The target is a helix-turn-helix transcriptional regulator from Comamonadaceae.

Target sequence: MKDVSEQQLAKAVGAAISKARVQCGLTQDQAAEALEIGPEAISRMERGVVVPSLARLVEFAELFKCPVETFFNKATGLTDDNANAIAQHLNKLSRADRQFVLELVEKTCEHLARK

Starting nanobody, numbered sequentially along the chain: QVKLQESGGGLVQPGESLTLSCAVSVRGFIGYDLGWYRQAPGKQREMVASITVPGTTNYLDSVKGRFTVSRDNTKNTVKLQMNSLKPEDTAIYYCNANMTRLGQLSDYWGQGTQVTVSS

Computed backbone of the complex, before any changes:
Amino acid sequence: MKDVSEQQLAKAVGAAISKARVQCGLTQDQAAEALEIGPEAISRMERGVVVPSLARLVEFAELFKCPVETFFNKATGLTDDNANAIAQHLNKLSRADRQFVLELVEKTCEHLARK
Amino acid sequence: QVKLQESGGGLVQPGESLTLSCAVSVRGFIGYDLGWYRQAPGKQREMVASITVPGTTNYLDSVKGRFTVSRDNTKNTVKLQMNSLKPEDTAIYYCNANMTRLGQLSDYWGQGTQVTVSS
Repeated sequence: MKDVSEQQLAKAVGAAISKARVQCGLTQDQAAEALEIGPEAISRMERGVVVPSLARLVEFAELFKCPVETFFNKATGLTDDNANAIAQHLNKLSRADRQFVLELVEKTCEHLARK
Repeated sequence: QVKLQESGGGLVQPGESLTLSCAVSVRGFIGYDLGWYRQAPGKQREMVASITVPGTTNYLDSVKGRFTVSRDNTKNTVKLQMNSLKPEDTAIYYCNANMTRLGQLSDYWGQGTQVTVSS
């Protein structure tokens, strides 16, 4: 298991995915069917057991018709404290995993800037 | 393979109703946005009605209040209820299913069904 900060991030992302799915009116089985993955995969990501890949998060956003930022930052989600927590997560990661998270943030910002 | 098959077209009198149905044979149907388009002779194809994955609908202004789109995720169908039909509604009606996945659009069309409203 990763350290507590990574677990907290995974759970926050998973909860946001679950909320968006429910608001869209889809069950976990229906979302799994739409993405052609197993329903256990949806359940694990929503419970924060597995961190979704960048591609998976984009697919959720497209499916649920919501901005990708919904999974990371509600309008008040990233504060100075959250930025510090993310930096601490990055500092503990391997270079490859850190690059993955940075690319996720970059792609999300670029996508939202286009509208 | 993806197949879309429209049915329910025909010849009707002004003011009458028709229901178009489209059977969509695709894996992961629930993940597709669906729509009805029409093309009259000499005109460009235009969107008539759409229904998204969450169930949000959109309509061409000239058909609002007369046409209703719906989807059945258990039967993998999309329907267009067309009430108060007018001669200007005469066209070939096409079923569409589309999905954007990782920014790439998948876009599938039926062969169309003729709707004729006598003048």

All structures and binding outcomes here are computed rather than measured.

Trial 1. Would the binder mutations Asp33Thr, Thr100Asn and Leu102Lys change binding relative to the running best, initially the starting design?

Result: Yes, far weaker binding is predicted, with no reliable pose. Binder Asp33 had formed a salt bridge with target Lys65, and Leu102 had packed against target Ala55, Val58 and Glu59. Losing the acid, or adding charge beside those nonpolar residues, could be responsible.

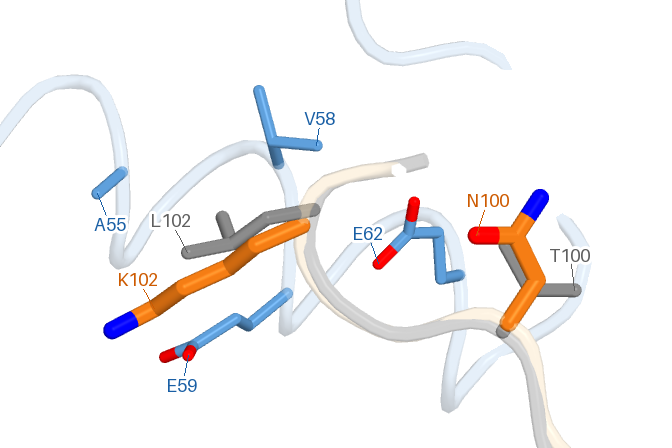
Leu102Lys and Thr100Asn, overlaid on the earlier pose near target Ala55, Val58, Glu59 and Glu62, with old side chains gray, new ones orange and target residues blue. Only one of the repeated predictions is pictured each time, with dashes for its possible hydrogen bonds; the text goes by what most predictions agree on, which may be fewer bonds.

Trial 2. In the model, do Gly28Tyr, Ile30His and Met99Ile tighten or loosen the complex?

Result: They loosen it. Binder Tyr28 gains packing, but His30 trades isoleucine's contacts with target Leu26, Glu33 and Ala34 for a hydrogen bond to target Gln30. Binder Arg101 also loses its hydrogen bond to the target's Leu35 backbone. These losses probably outweigh the gains.

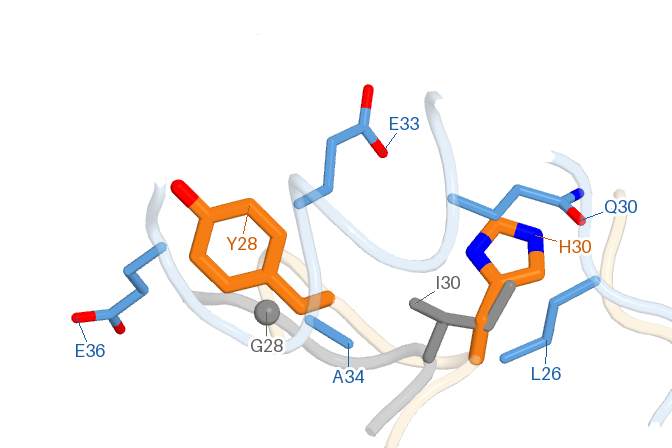
Ile30His and Gly28Tyr beside target Leu26, Gln30, Glu33, Ala34 and Glu36.

Trial 3. How should the variant with Gly28Lys, Gly31Gln and Arg101Ala rank against the running best?

Result: Far below it in predicted binding, without a credible placement. Alanine cannot reproduce binder Arg101's salt bridge to target Glu59 or its hydrogen bond to Leu35. Long side chains replacing both glycines may also crowd the interface.

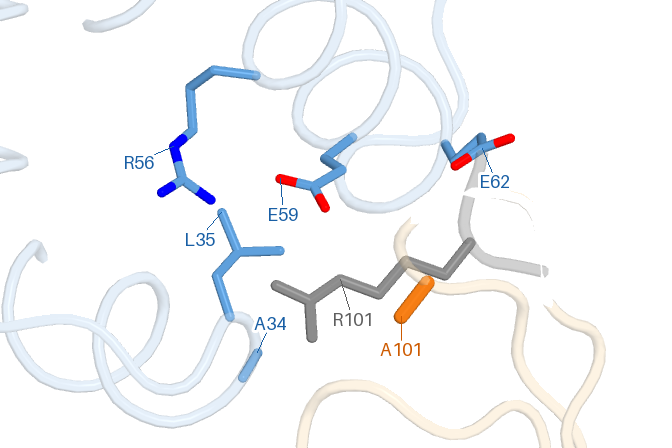
Arg101Ala, overlaid on the earlier pose near target Leu35, Arg56 and Glu59.

Trial 4. Which direction does affinity move with Gly28Thr, Leu102Ile and Gly103Pro?

Result: Sharply downward in the prediction, and the pose is uncertain. The binder's backbone at 102 and 103 had hydrogen-bonded to target Glu62. Proline lacks the amide hydrogen for such a bond, a plausible but unisolated cause.

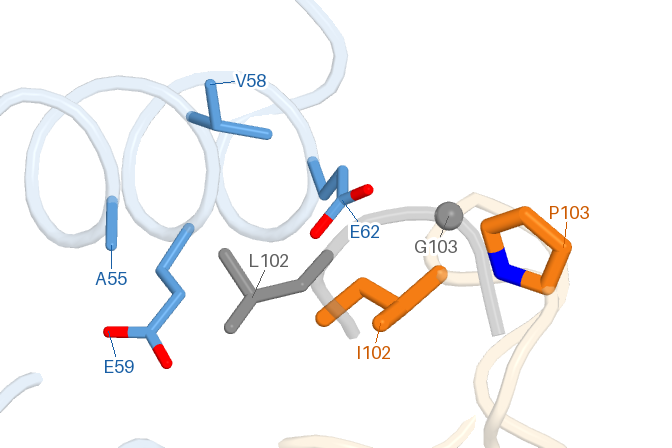
Leu102Ile and Gly103Pro, overlaid on the earlier pose near target Val58, Glu59 and Glu62.

Trial 5. Consider Val53Ala, Arg101Ser and Leu102Phe. Do they raise, lower or preserve binding?

Result: They lower predicted binding greatly, leaving no dependable complex. Binder Val53, in CDR2, had rested against target Leu26 and Leu63. Alanine offers less hydrophobic surface, serine lacks arginine's charge, and phenylalanine may overfill leucine's site.

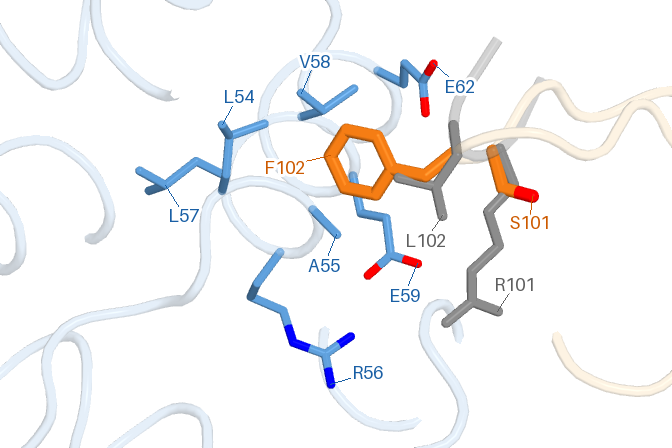
Leu102Phe and Arg101Ser, overlaid on the earlier pose near target Ala55, Val58, Glu59 and Glu62.

Trial 6. Would one anticipate the Leu102Val variant to bind less well than the running best?

Result: Yes, weaker binding is expected. This CDR3 residue keeps its backbone hydrogen bond to target Glu62 and its packing on Glu59, but loses Ala55 and Val58. Valine appears too short to span this stretch of target helix.

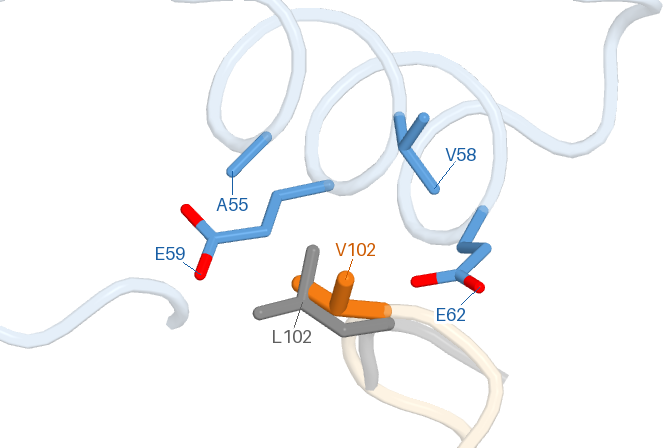
Leu102Val beside target Ala55, Val58, Glu59 and Glu62.

Trial 7. Would Ile30Asn, Arg101Asn and Leu102Arg leave the binder binding any differently?

Result: Yes, much more weakly in the model, which cannot place it reliably. Two hydrophobic contact residues become polar, and the salt bridge to target Glu59 is removed. An arginine one position along apparently does not compensate.

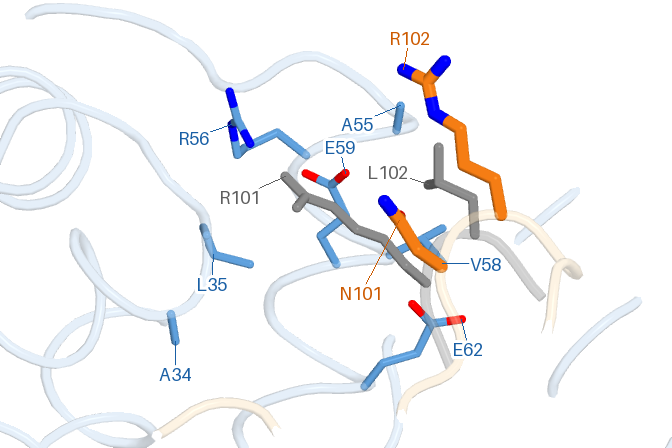
Leu102Arg and Arg101Asn, overlaid on the earlier pose near target Leu35, Val58 and Glu59.

Trial 8. Does Gly28Ala tighten or loosen the modelled complex?

Result: It tightens the complex, and the variant becomes the running best. Where the CDR1 glycine only grazed the target, alanine packs against target Ala34 and Glu36. Binder Arg101 also gains a salt bridge to Glu36. The methyl group probably fills a small gap and may steady the loop.

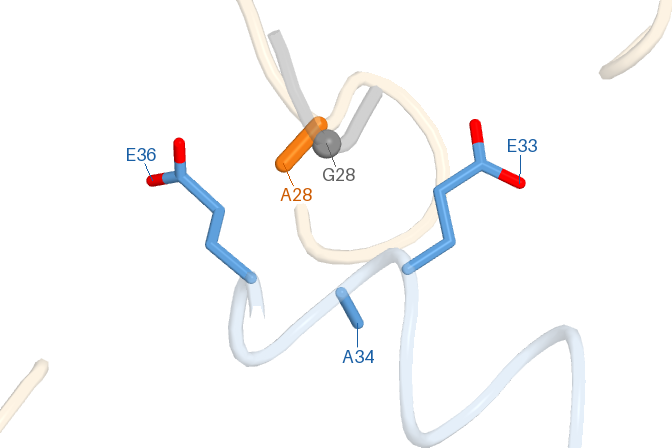
Gly28Ala beside target Glu33, Ala34 and Glu36.

Trial 9. Where should Ala28Gly, Thr100Ile and Gly103Leu rank against the running best?

Result: Below it in predicted binding. Binder Ile100 gains packing on target Glu62, and Leu103 keeps the backbone bond to it. However, restoring glycine gives up the packing on target Ala34 and Glu36, the likeliest cost given the previous trial.

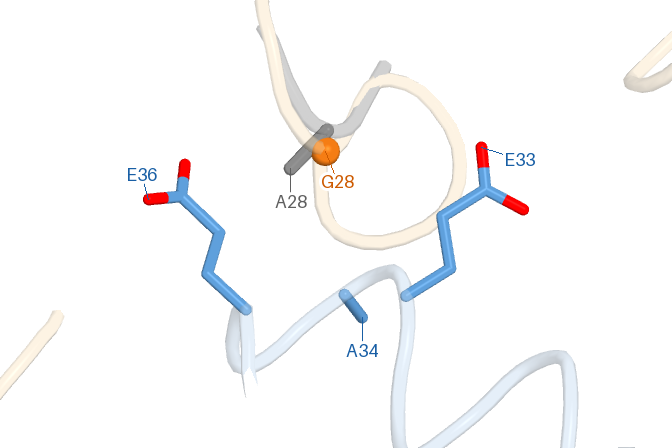
Ala28Gly beside target Glu33, Ala34 and Glu36.

Trial 10. Which way does affinity move with Val53Ile, Pro54Thr and Arg101Tyr?

Result: Far downward, by prediction. Binder Ile53 keeps valine's contacts, while Thr54 shifts from target Cys24 and Lys65 to Gly25 and Leu26. Tyr101 hydrogen-bonds to target Glu59 but loses both salt bridges and the Leu35 contacts, suggesting that a neutral ring suits this acidic site poorly.

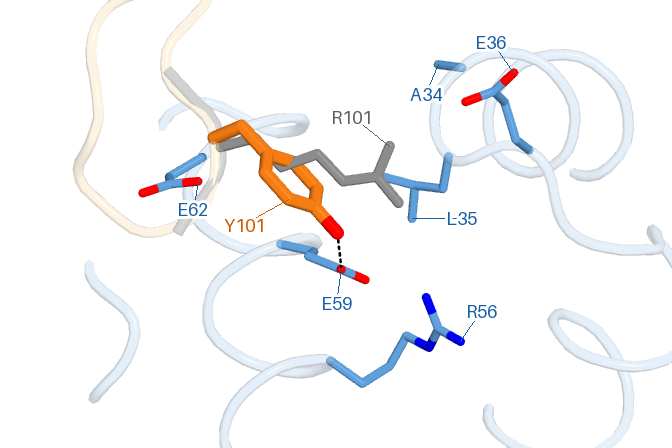
Arg101Tyr beside target Leu35, Glu36, Arg56 and Glu59.

Trial 11. Consider Gly31Asp. Does it raise, lower or preserve binding?

Result: It lowers predicted binding severely, and no trustworthy pose emerges. Binder Gly31 had lightly touched target Ala34 and Leu63. Aspartate probably forces bulk and charge into a tight, nonpolar spot, though the loop may also need glycine's flexibility.

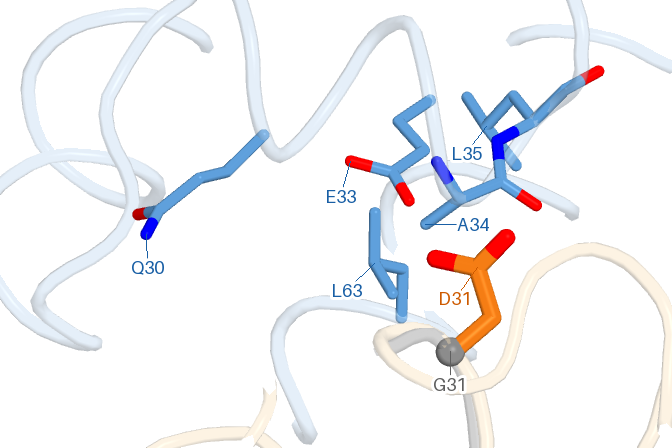
Gly31Asp, overlaid on the earlier pose near target Ala34, Leu35 and Leu63.

Trial 12. Would one anticipate weaker binding with Arg27Leu, Ala28Leu and Pro54Thr?

Result: Yes, far weaker binding is expected, with the pose unresolved. Leucine cannot maintain binder Arg27's salt bridge to target Glu36 and may be too large at 28. Losing proline could also disturb the contact with target Cys24.

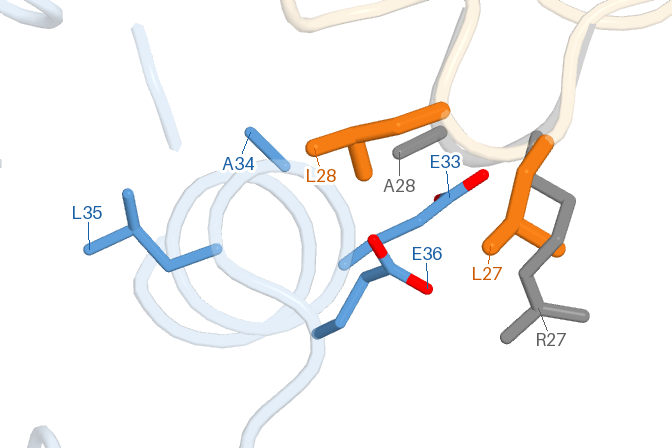
Ala28Leu and Arg27Leu, overlaid on the earlier pose near target Ala34 and Glu36.

Trial 13. Would Arg27Tyr, Asp33Gly and Gly103Pro make any difference to binding?

Result: Yes, predicted binding is much weaker, and the model finds no convincing arrangement. The mutations remove the binder's charges at 27 and 33, which paired with target Glu36 and Lys65, and a backbone donor to Glu62. Their separate costs are unknown.

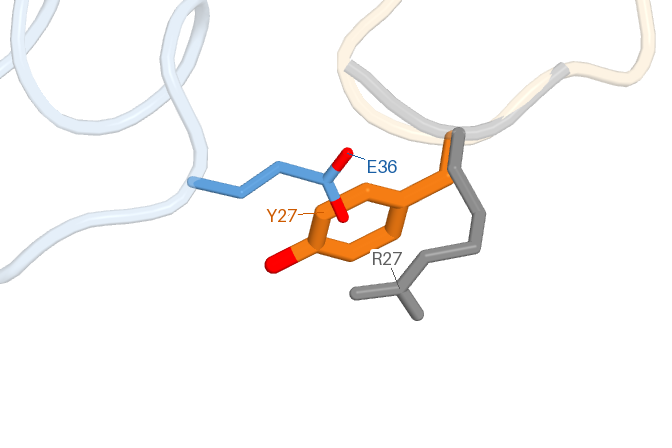
Arg27Tyr, overlaid on the earlier pose near target Glu36.

Trial 14. In the model, do Met99Arg, Thr100Ile and Asp107Glu tighten or loosen the complex?

Result: They tighten it, and all three carry forward. Binder Met99 had no lasting contact, whereas Arg99 hydrogen-bonds to the target's Ala34 backbone. Ile100 only brushes target Glu62, and Glu107 makes no steady contact. The new bond is a plausible explanation, though arginine is not tested alone.

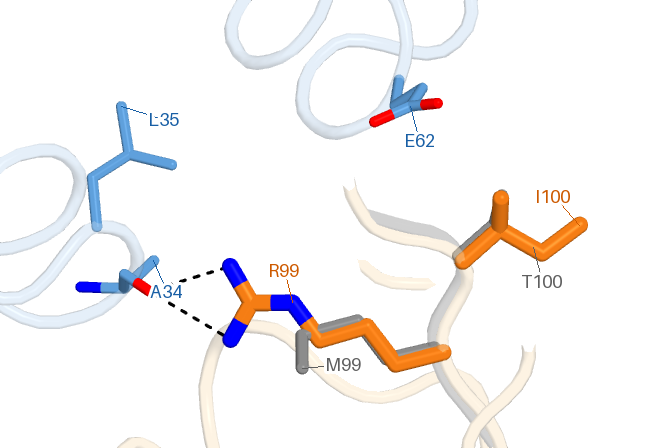
Met99Arg and Thr100Ile beside target Ala34, Leu35 and Glu62.

Trial 15. How should Ala28Val, Asp33Leu and Pro54Asn rank against the running best?

Result: Far below it in predicted binding. Binder Val28 keeps alanine's contacts, and Asn54 hydrogen-bonds to the target's Cys24 backbone. Leu33, however, loses the salt bridge to target Lys65 and gains nothing, making it the leading suspect.

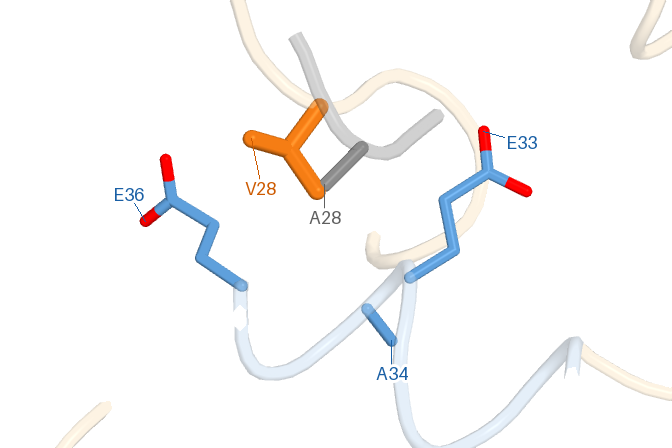
Ala28Val beside target Glu33, Ala34 and Glu36.

Trial 16. Which direction does affinity move with Ile30Asn, Arg99Phe and Leu102His?

Result: Steeply downward in the model, with no well-defined pose. Phenylalanine cannot supply binder Arg99's hydrogen bond to target Ala34, and polar replacements probably weaken the packing that Ile30 and Leu102 provided against the target's helices.

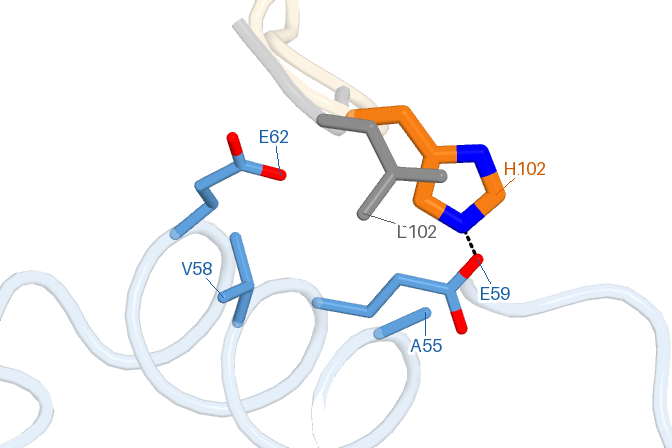
Leu102His, overlaid on the earlier pose near target Ala55, Val58, Glu59 and Glu62.

Trial 17. Consider Gly55Asn, Gly103Ser and Ser106Thr. Do they raise, lower or preserve binding?

Result: They raise predicted binding, and all three join the running best. Binder Ser103 keeps the backbone bond to target Glu62, while Asn55 and Thr106 make no persistent contact. Binder Pro54 gains target Gly25 and Leu26 as Val53 loses Leu63. These contacts do not clearly explain the gain.

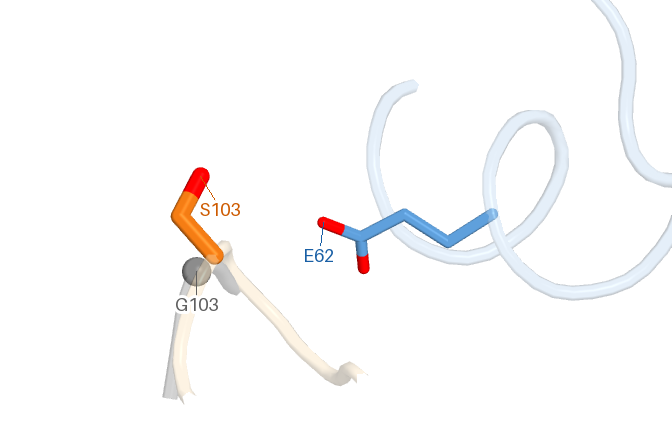
Gly103Ser beside target Glu62.

Trial 18. Would one anticipate weaker binding with Ala28Trp, Gly31Arg and Ser103Asp?

Result: Yes, much weaker binding is expected, and the placement is unreliable. Bulky residues replace two small ones beside target Ala34, probably crowding it, while binder Asp103 may repel target Glu62.

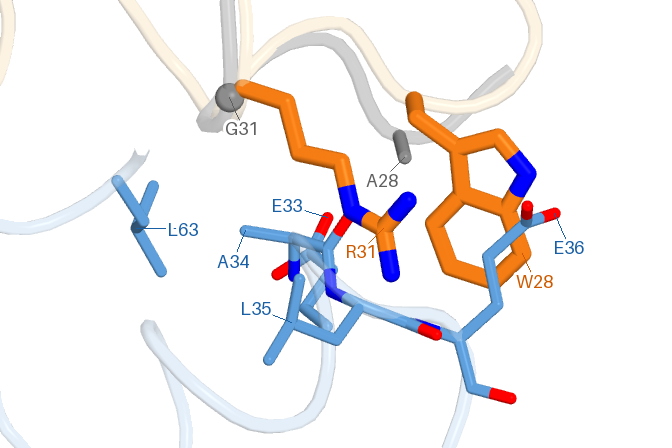
Ala28Trp and Gly31Arg, overlaid on the earlier pose near target Ala34, Glu36 and Leu63.

The best design overall comes from trial 17 and carries Gly28Ala, Gly55Asn, Met99Arg, Thr100Ile, Gly103Ser, Ser106Thr and Asp107Glu. It is predicted to bind far better than the start, with a confidently modelled interface.

Final sequence: QVKLQESGGGLVQPGESLTLSCAVSVRAFIGYDLGWYRQAPGKQREMVASITVPNTTNYLDSVKGRFTVSRDNTKNTVKLQMNSLKPEDTAIYYCNANRIRLSQLTEYWGQGTQVTVSS

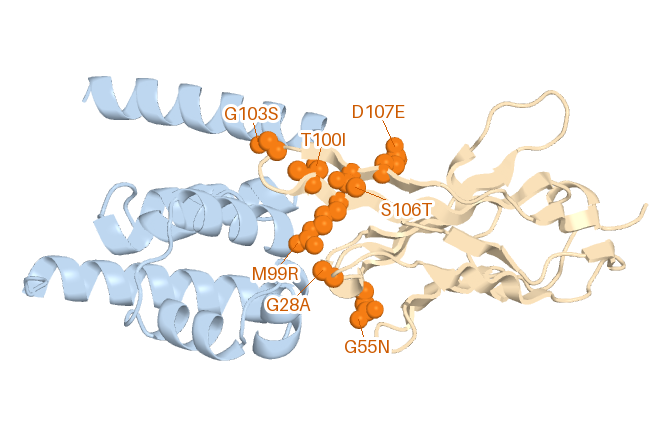
The whole final complex, with the target pale blue, the binder pale orange and side chains that differ from the start as orange spheres.

Against this target, the predictions favor complementary charges around closely fitted nonpolar contacts. In CDR3, they favor Arg101 to pair with target Glu36 and Glu59, Arg99 to reach the target's Ala34 backbone, and Leu102 to span target Ala55, Val58 and Glu59. The binder's backbone at 102 and 103 should stay free to bond with target Glu62.

In CDR1, they favor Arg27 opposite target Glu36, Asp33 opposite target Lys65, alanine at 28, hydrophobic Ile30 and glycine at 31. In CDR2, Val53 and Pro54 supply compact packing around target Cys24 to Leu26.

The clearest changes to avoid, each modelled alone, are shortening Leu102 to valine and putting aspartate at 31. Removing salt bridges, making 30 or 102 polar, and placing bulk at 28 or proline at 103 are also disfavored, though only on evidence from combined mutations.